# Minibinder design review: Regulator of RpoS

Target, the bacterial Regulator of RpoS (possibly a single domain): MDKMKILIAEDNSFSRKFYDTYISGDVFSKQFAVNGFEALEIYGNWKPDILLLDLMMPVMSGQEVLQEIRETRKDIATTIIVSSLSSHRDDVALCARFGVQGYLVKPLNPREISRTLLDLYVKANPRKAPEIEALAKRL

Starting binder, 70 residues: DKVDYILYILWEKMEAFFSNGDLSKKERKKFVKKLIKIIKKFKKEGEKKGDLTPEQKDFLDFMLDVLKEQ

Computed backbone of the complex, before any changes:
Amino acid sequence: MDKMKILIAEDNSFSRKFYDTYISGDVFSKQFAVNGFEALEIYGNWKPDILLLDLMMPVMSGQEVLQEIRETRKDIATTIIVSSLSSHRDDVALCARFGVQGYLVKPLNPREISRTLLDLYVKANPRKAPEIEALAKRL
Amino acid sequence: DKVDYILYILWEKMEAFFSNGDLSKKERKKFVKKLIKIIKKFKKEGEKKGDLTPEQKDFLDFMLDVLKEQ
């Protein structure tokens, strides 16, 4: 069974180090983008199963990334999970507008981040549940 | 949970520090030393009281490891 592909769009190096350390490399193949332009390039070429997206990136915001994926490219299938340091009402509305499948508030639980990502993916893709249950045994 | 609130504050400070390009090398080292002391003190006090879950300990250790690489 192949690893799940996760693209992590995060400009903050502390947060990227956290994701690299605690998102399981046995379950996930990880790629990182440090801004929205890089995120869209990798998204288009690599076609990740999950985009973990920080809304507060420089150069191109997470909202602009969401708009490009969901509205310009018409991709409603890619699982998008948003991460944020605090729960803002504007972020919740943004998630609803663009069909974001999950919202994670930092600080994230080091022991649970990988399982949380898998659970959100299955919720968005229930037909994948048997495959993901098998993959989750590697956690 | 008071521990979870402090962890939130520490995460915020970590992100702010790693986003701040205006600090000199000397200022960065001074800040790193200060933050290490704060985190070590908090961890030691929490361990004495039995107030820290395993995941909270892991998180504090992760922050210390990142700061020590600075």

The site on the target combined a helical surface (Phe14, Lys17, Phe18, Thr21, Tyr22), a polar patch (Glu10, Asn12, Ser15), and loops carrying Leu85 and Lys106 through Arg111. The binder met it with helices 1 and 3. All structures and outcomes here came from computational prediction, and none was measured in a laboratory. Each variant was built on and compared with the template, the best design up to that point.

## 1. Y8W, E15D and V66T

Swapping in Y8W, E15D and V66T was predicted to make a far weaker binder. In the template, binder Tyr8 lay against target Leu85 and Pro107, binder Glu15 paired with target Lys106, and binder Val66 touched target Phe14. The variant had no reliable docked arrangement, and the loss could not be assigned to any one substitution.

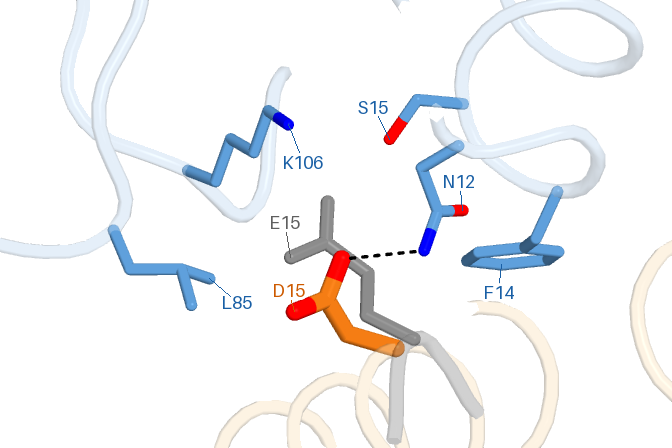
E15D near target Asn12, Ser15 and Lys106, with the old side chain gray, the new one orange and target residues blue. Only one of the repeated predictions is pictured each time, with dashes for its possible hydrogen bonds; some don't hold up in repeat predictions, and the text doesn't count them.

## 2. D58H

D58H seemed to diminish predicted affinity sharply. Binder Asp58, in helix 3, had formed a salt bridge with target Arg111, whereas histidine contacted and hydrogen-bonded to target Tyr22. Binder Glu55 took over the bridge but left target Asn109. The arginine was apparently better served by an acid at position 58.

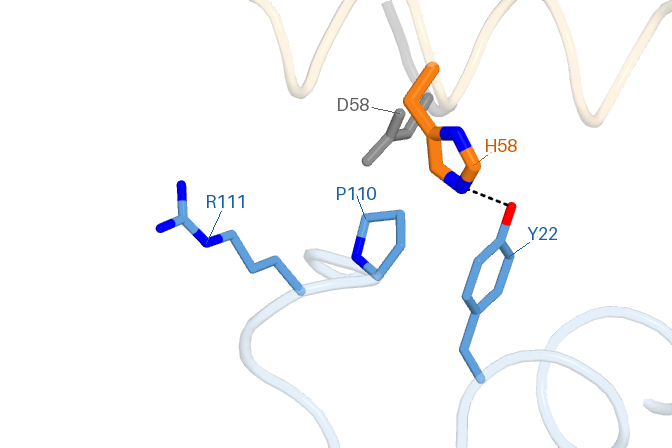
D58H with target Tyr22, Pro110 and Arg111.

## 3. E12K

When E12K was modeled, the stability of the complex was essentially unaffected. Both side chains at this helix 1 position rested against target Leu85, and binder Glu15 gained a contact there too. The contact probably relied on the carbon stem that glutamate and lysine share. The template kept Glu12.

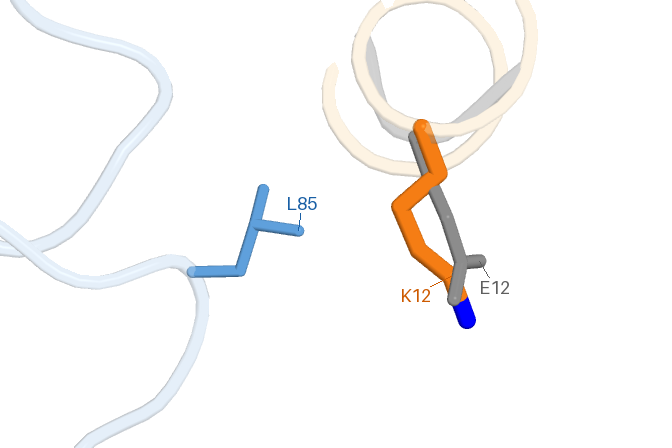
E12K beside target Leu85.

## 4. F62A

Swapping in F62A left a far weaker binder in the prediction, with no dependable placement on the target. From helix 3, binder Phe62 had nestled among target Phe14, Lys17, Phe18, Thr21 and Tyr22. A methyl group presumably could not fill this largely aromatic pocket.

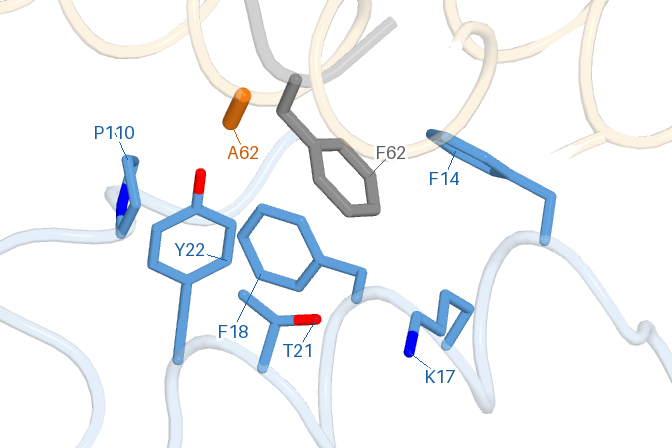
F62A among target Phe14, Lys17, Phe18, Thr21 and Tyr22.

## 5. F18M

F18M appeared to lower modeled affinity. Methionine at this helix 1 position still touched target Phe14, as binder Phe18 had, so the contacts alone did not explain the drop. A rigid ring may have fitted that neighbor better than a flexible chain.

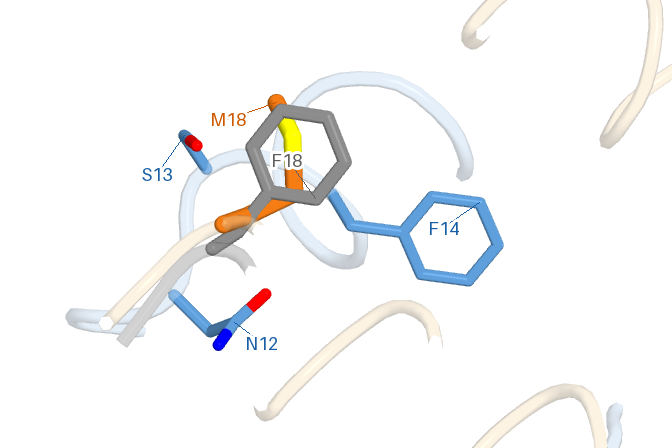
F18M beside target Asn12, Ser13 and Phe14.

## 6. E55N

When E55N was modeled, the complex was stabilized. Binder Glu55, in helix 3, had lain against target Asn109 and Arg111. Asparagine kept those contacts, added Pro110 and hydrogen-bonded to the Arg111 backbone. Binder Pro54 also reached target Arg111, and binder Asp58 reached target Pro110. The shorter amide seemingly let the helix settle against the loop, and this variant became the template.

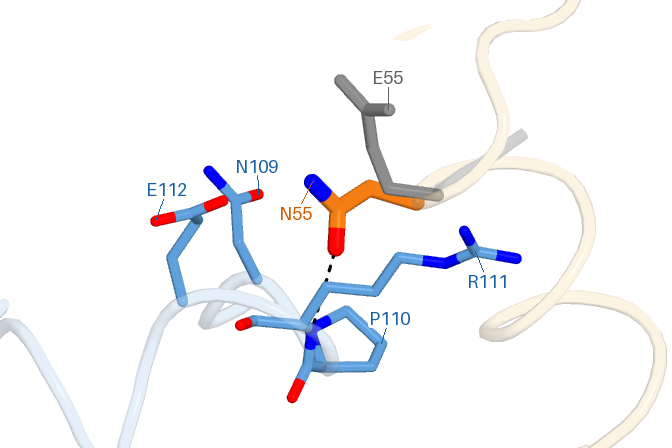
E55N against target Asn109, Pro110, Arg111 and Glu112.

## 7. E12R, F18M and P54E

Introducing E12R, F18M and P54E gave a much weaker predicted binder. Binder positions 12 and 18 kept their contacts with target Leu85 and Phe14, respectively, and binder Glu54 added a salt bridge to target Arg111. These contacts did not account for the loss. F18M had been unfavorable alone, but the other substitutions may have contributed.

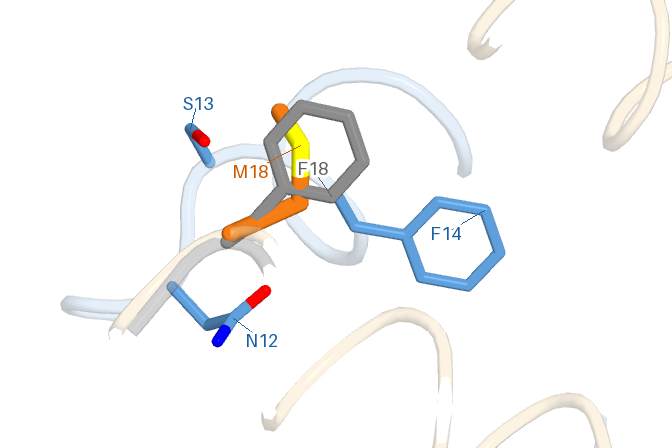
F18M with target Asn12, Ser13 and Phe14.

## 8. E12K

E12K, now alongside binder Asn55, seemed to leave predicted affinity intact. Lysine again replaced glutamate against target Leu85, supporting the idea that charge mattered little there. The substitution was not carried forward.

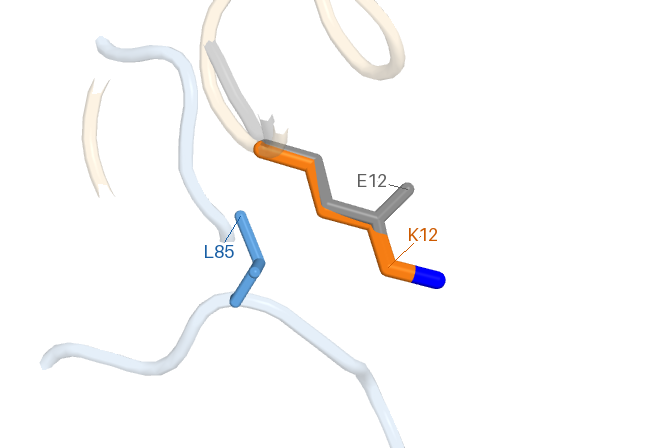
E12K next to target Leu85.

## 9. F62V

When F62V was modeled, the complex was severely destabilized and no trustworthy pose emerged. Valine is hydrophobic but short and branched, and probably could not span the target pocket from Phe14 to Tyr22 as the ring had.

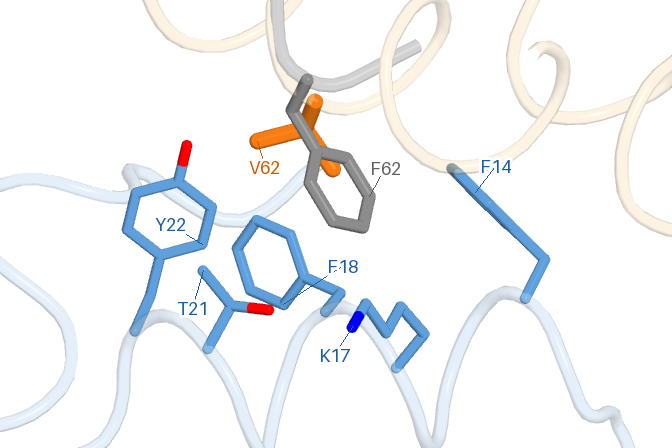
F62V facing target Phe14, Lys17, Phe18, Thr21 and Tyr22.

## 10. E15Y

Swapping in E15Y was expected to leave a far weaker binder. Tyrosine in helix 1 kept the contact and backbone hydrogen bond with target Asn12, but lost the target's Ser15 hydrogen bond and Lys106 salt bridge. It also met target Leu85, which binder Tyr8 no longer touched. The lost polar bonds apparently outweighed any relief from removing an acid near target Glu10.

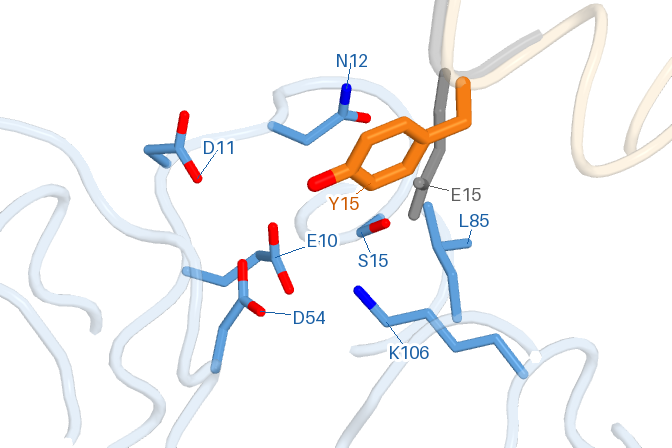
E15Y among target Glu10, Asn12, Ser15, Leu85 and Lys106.

## 11. L7R

L7R appeared to leave modeled affinity about the same. Binder Leu7, in helix 1, had only grazed target Pro107. Arginine leaned on it and hydrogen-bonded to its backbone and to target Asn109. Binder Asn55 gained a hydrogen bond to target Glu112, while binder Phe59 lost target Phe18. The gains may have been offset by that loss or by the cost of shedding water, and Leu7 stayed.

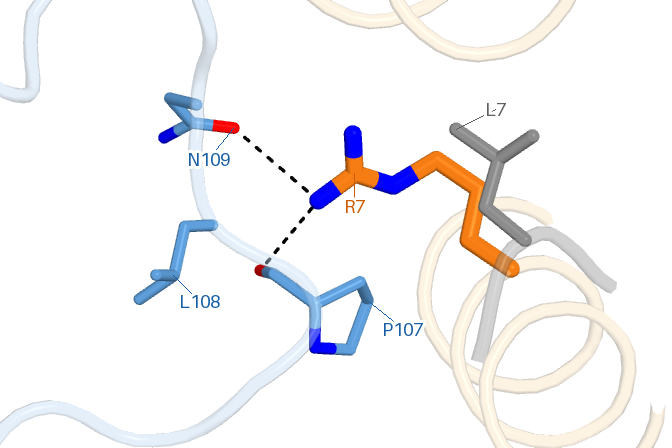
L7R beside target Pro107, Leu108 and Asn109.

## 12. F18W

When F18W was modeled, the complex was strongly destabilized. Tryptophan kept the contact with target Phe14 and added packing and a hydrogen bond with target Ser13, so no missing contact explained the result. Together with F18M, this suggested a need for phenylalanine's particular size and shape.

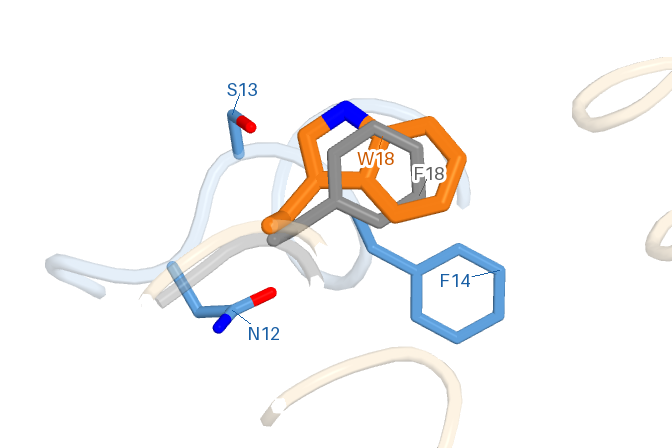
F18W near target Asn12, Ser13 and Phe14.

## 13. E15Q, P54L and F59A

Swapping in E15Q, P54L and F59A produced a weaker predicted binder. Binder Gln15 still bonded to target Asn12 and Ser15, but its salt bridge to Lys106 became a hydrogen bond. Binder Leu54 stayed against target Arg111. In helix 3, binder Ala59 touched only target Pro110 where phenylalanine had covered Phe18 and Pro107, and binder Phe62 lost target Thr21. The missing charge and reduced bulk were both plausible causes, but neither was isolated.

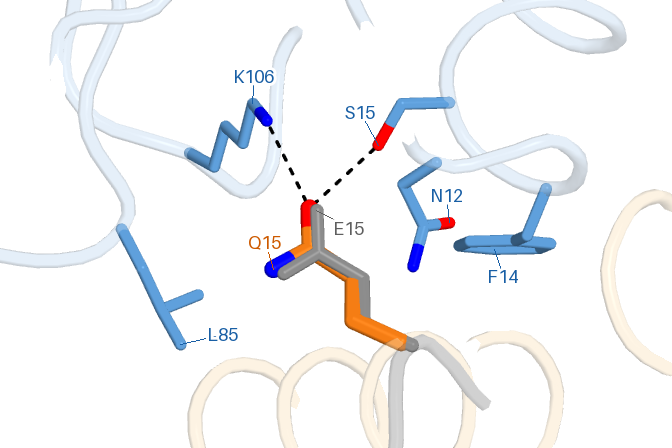
E15Q with target Asn12, Ser15 and Lys106.

## 14. M14Q, F18I and F62D

M14Q, F18I and F62D together seemed to cut predicted affinity drastically, and the variant could not be placed with confidence. All three original binder side chains had touched target Phe14. A charge in the aromatic pocket was a likely liability, though the other substitutions also altered the nonpolar cover around that residue.

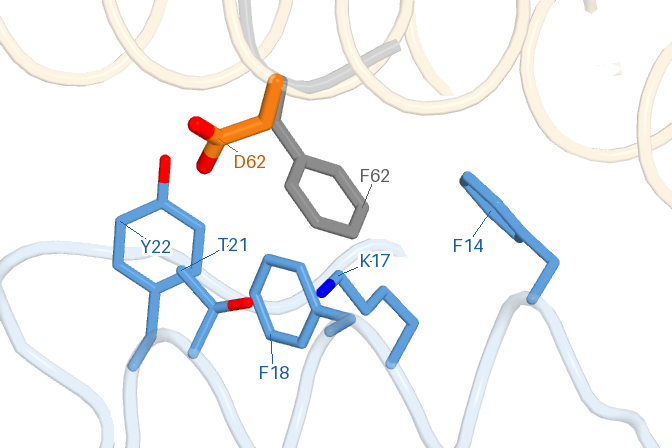
F62D, laid onto the template's pose, with target Phe14, Lys17, Phe18, Thr21 and Tyr22.

## 15. F62Y

When F62Y was modeled, the complex was greatly destabilized. Tyrosine kept the pocket contacts apart from target Thr21 and hydrogen-bonded to the backbone of target Phe14 and Phe18. Accommodating the hydroxyl may have shifted the ring or buried a polar group at a cost those bonds did not repay.

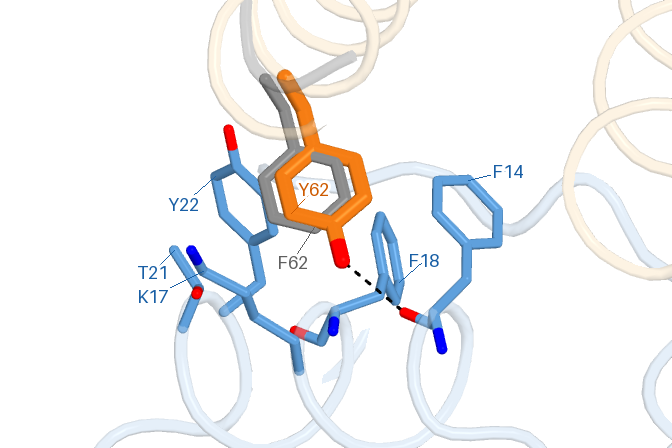
F62Y among target Phe14, Lys17, Phe18, Thr21 and Tyr22.

## 16. F62M

Swapping in F62M was predicted to leave a much weaker binder. Methionine reached target Phe14, Phe18 and Tyr22, but no longer Lys17 or Thr21. Even a long hydrophobic chain evidently could not reproduce the flat phenyl ring's fit.

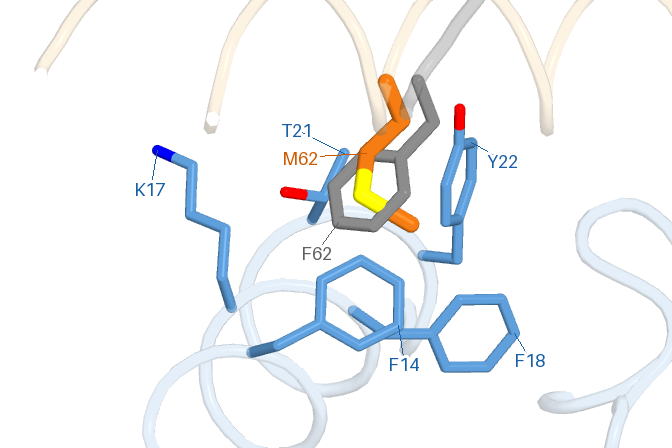
F62M against target Phe14, Phe18 and Tyr22.

## 17. F18H, P54N and F62Y

F18H, P54N and F62Y appeared to reduce modeled affinity steeply. Binder His18 and Asn54 kept their respective target partners, Phe14 and Arg111. Binder Tyr62 again bonded to the target backbone, now missing both Lys17 and Thr21. Binder Asn55 traded its contact with target Pro110 for a hydrogen bond to Asn109. Since F62Y alone had caused a large drop, the other substitutions could not be judged.

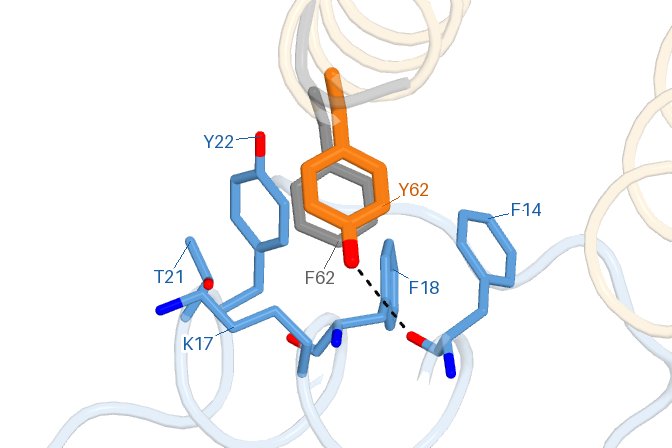
F62Y with target Phe14, Lys17, Phe18 and Tyr22.

## 18. K13E, F59L and M63Y

When K13E, F59L and M63Y were modeled, the complex was stabilized. Binder position 13, in helix 1, had no consistent target contact before or after. In helix 3, binder Leu59 kept target Phe18 and Pro107 and added Pro110, while binder Tyr63 replaced methionine against target Phe14. Binder Phe62 lost target Thr21, so that contact appeared dispensable. Better nonpolar packing may explain the gain, but no substitution could be credited alone. All three were kept.

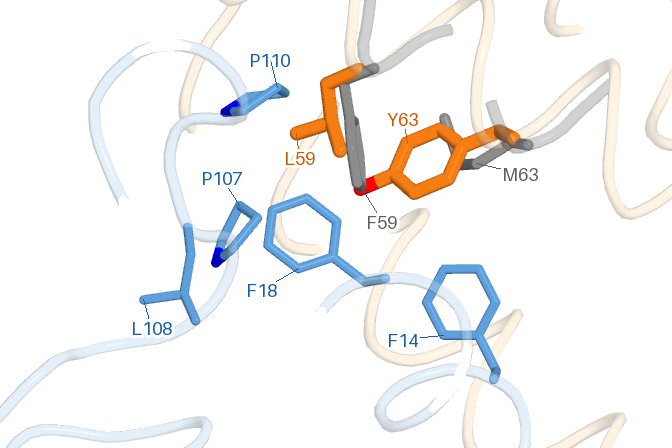
F59L and M63Y with target Phe14, Phe18, Pro107 and Pro110.

## The resulting design

Variant 18 was the best overall. It carried K13E, E55N, F59L and M63Y, had a confidently modeled interface, and was predicted to bind far better than the starting design.

Final sequence: DKVDYILYILWEEMEAFFSNGDLSKKERKKFVKKLIKIIKKFKKEGEKKGDLTPNQKDLLDFYLDVLKEQ

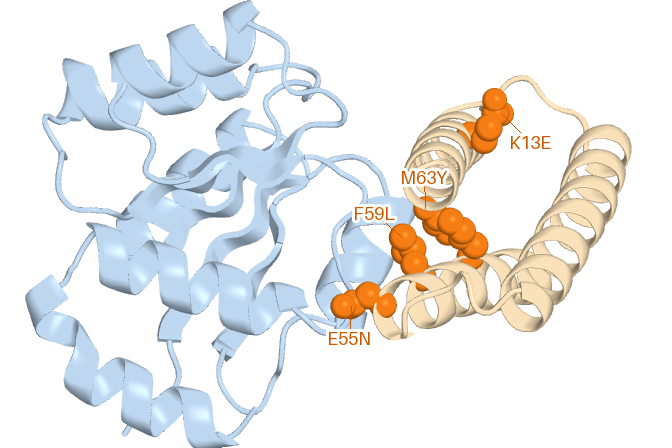
The whole final complex, with the target pale blue, the binder pale orange and side chains that differ from the start as orange spheres.

## What the target wants

The predictions favored a close-fitting nonpolar core around target Phe14 and Phe18. Binder positions 62 and 18 both preferred phenylalanine to every replacement tried. Binder Trp11, never varied, spanned both target rings and reached Leu85, Lys106 and Pro107. Binder Tyr8, Met14, Leu59, Tyr63 and Val66 completed the packing, though none was tested alone.

Around that core, the predictions favored binder Glu15 facing target Ser15 and Lys106, binder Asp58 paired with target Arg111, and a short amide, Asn55, against that arginine's backbone. Binder position 12 tolerated lysine and position 7 arginine, without gain.

The models argued against shrinking binder Phe62, making it flexible or adding a hydroxyl, against methionine or tryptophan at position 18, and against replacing the acids at 15 and 58 with rings. Extra hydrogen bonds were a poor guide when they came with a change in the core's shape.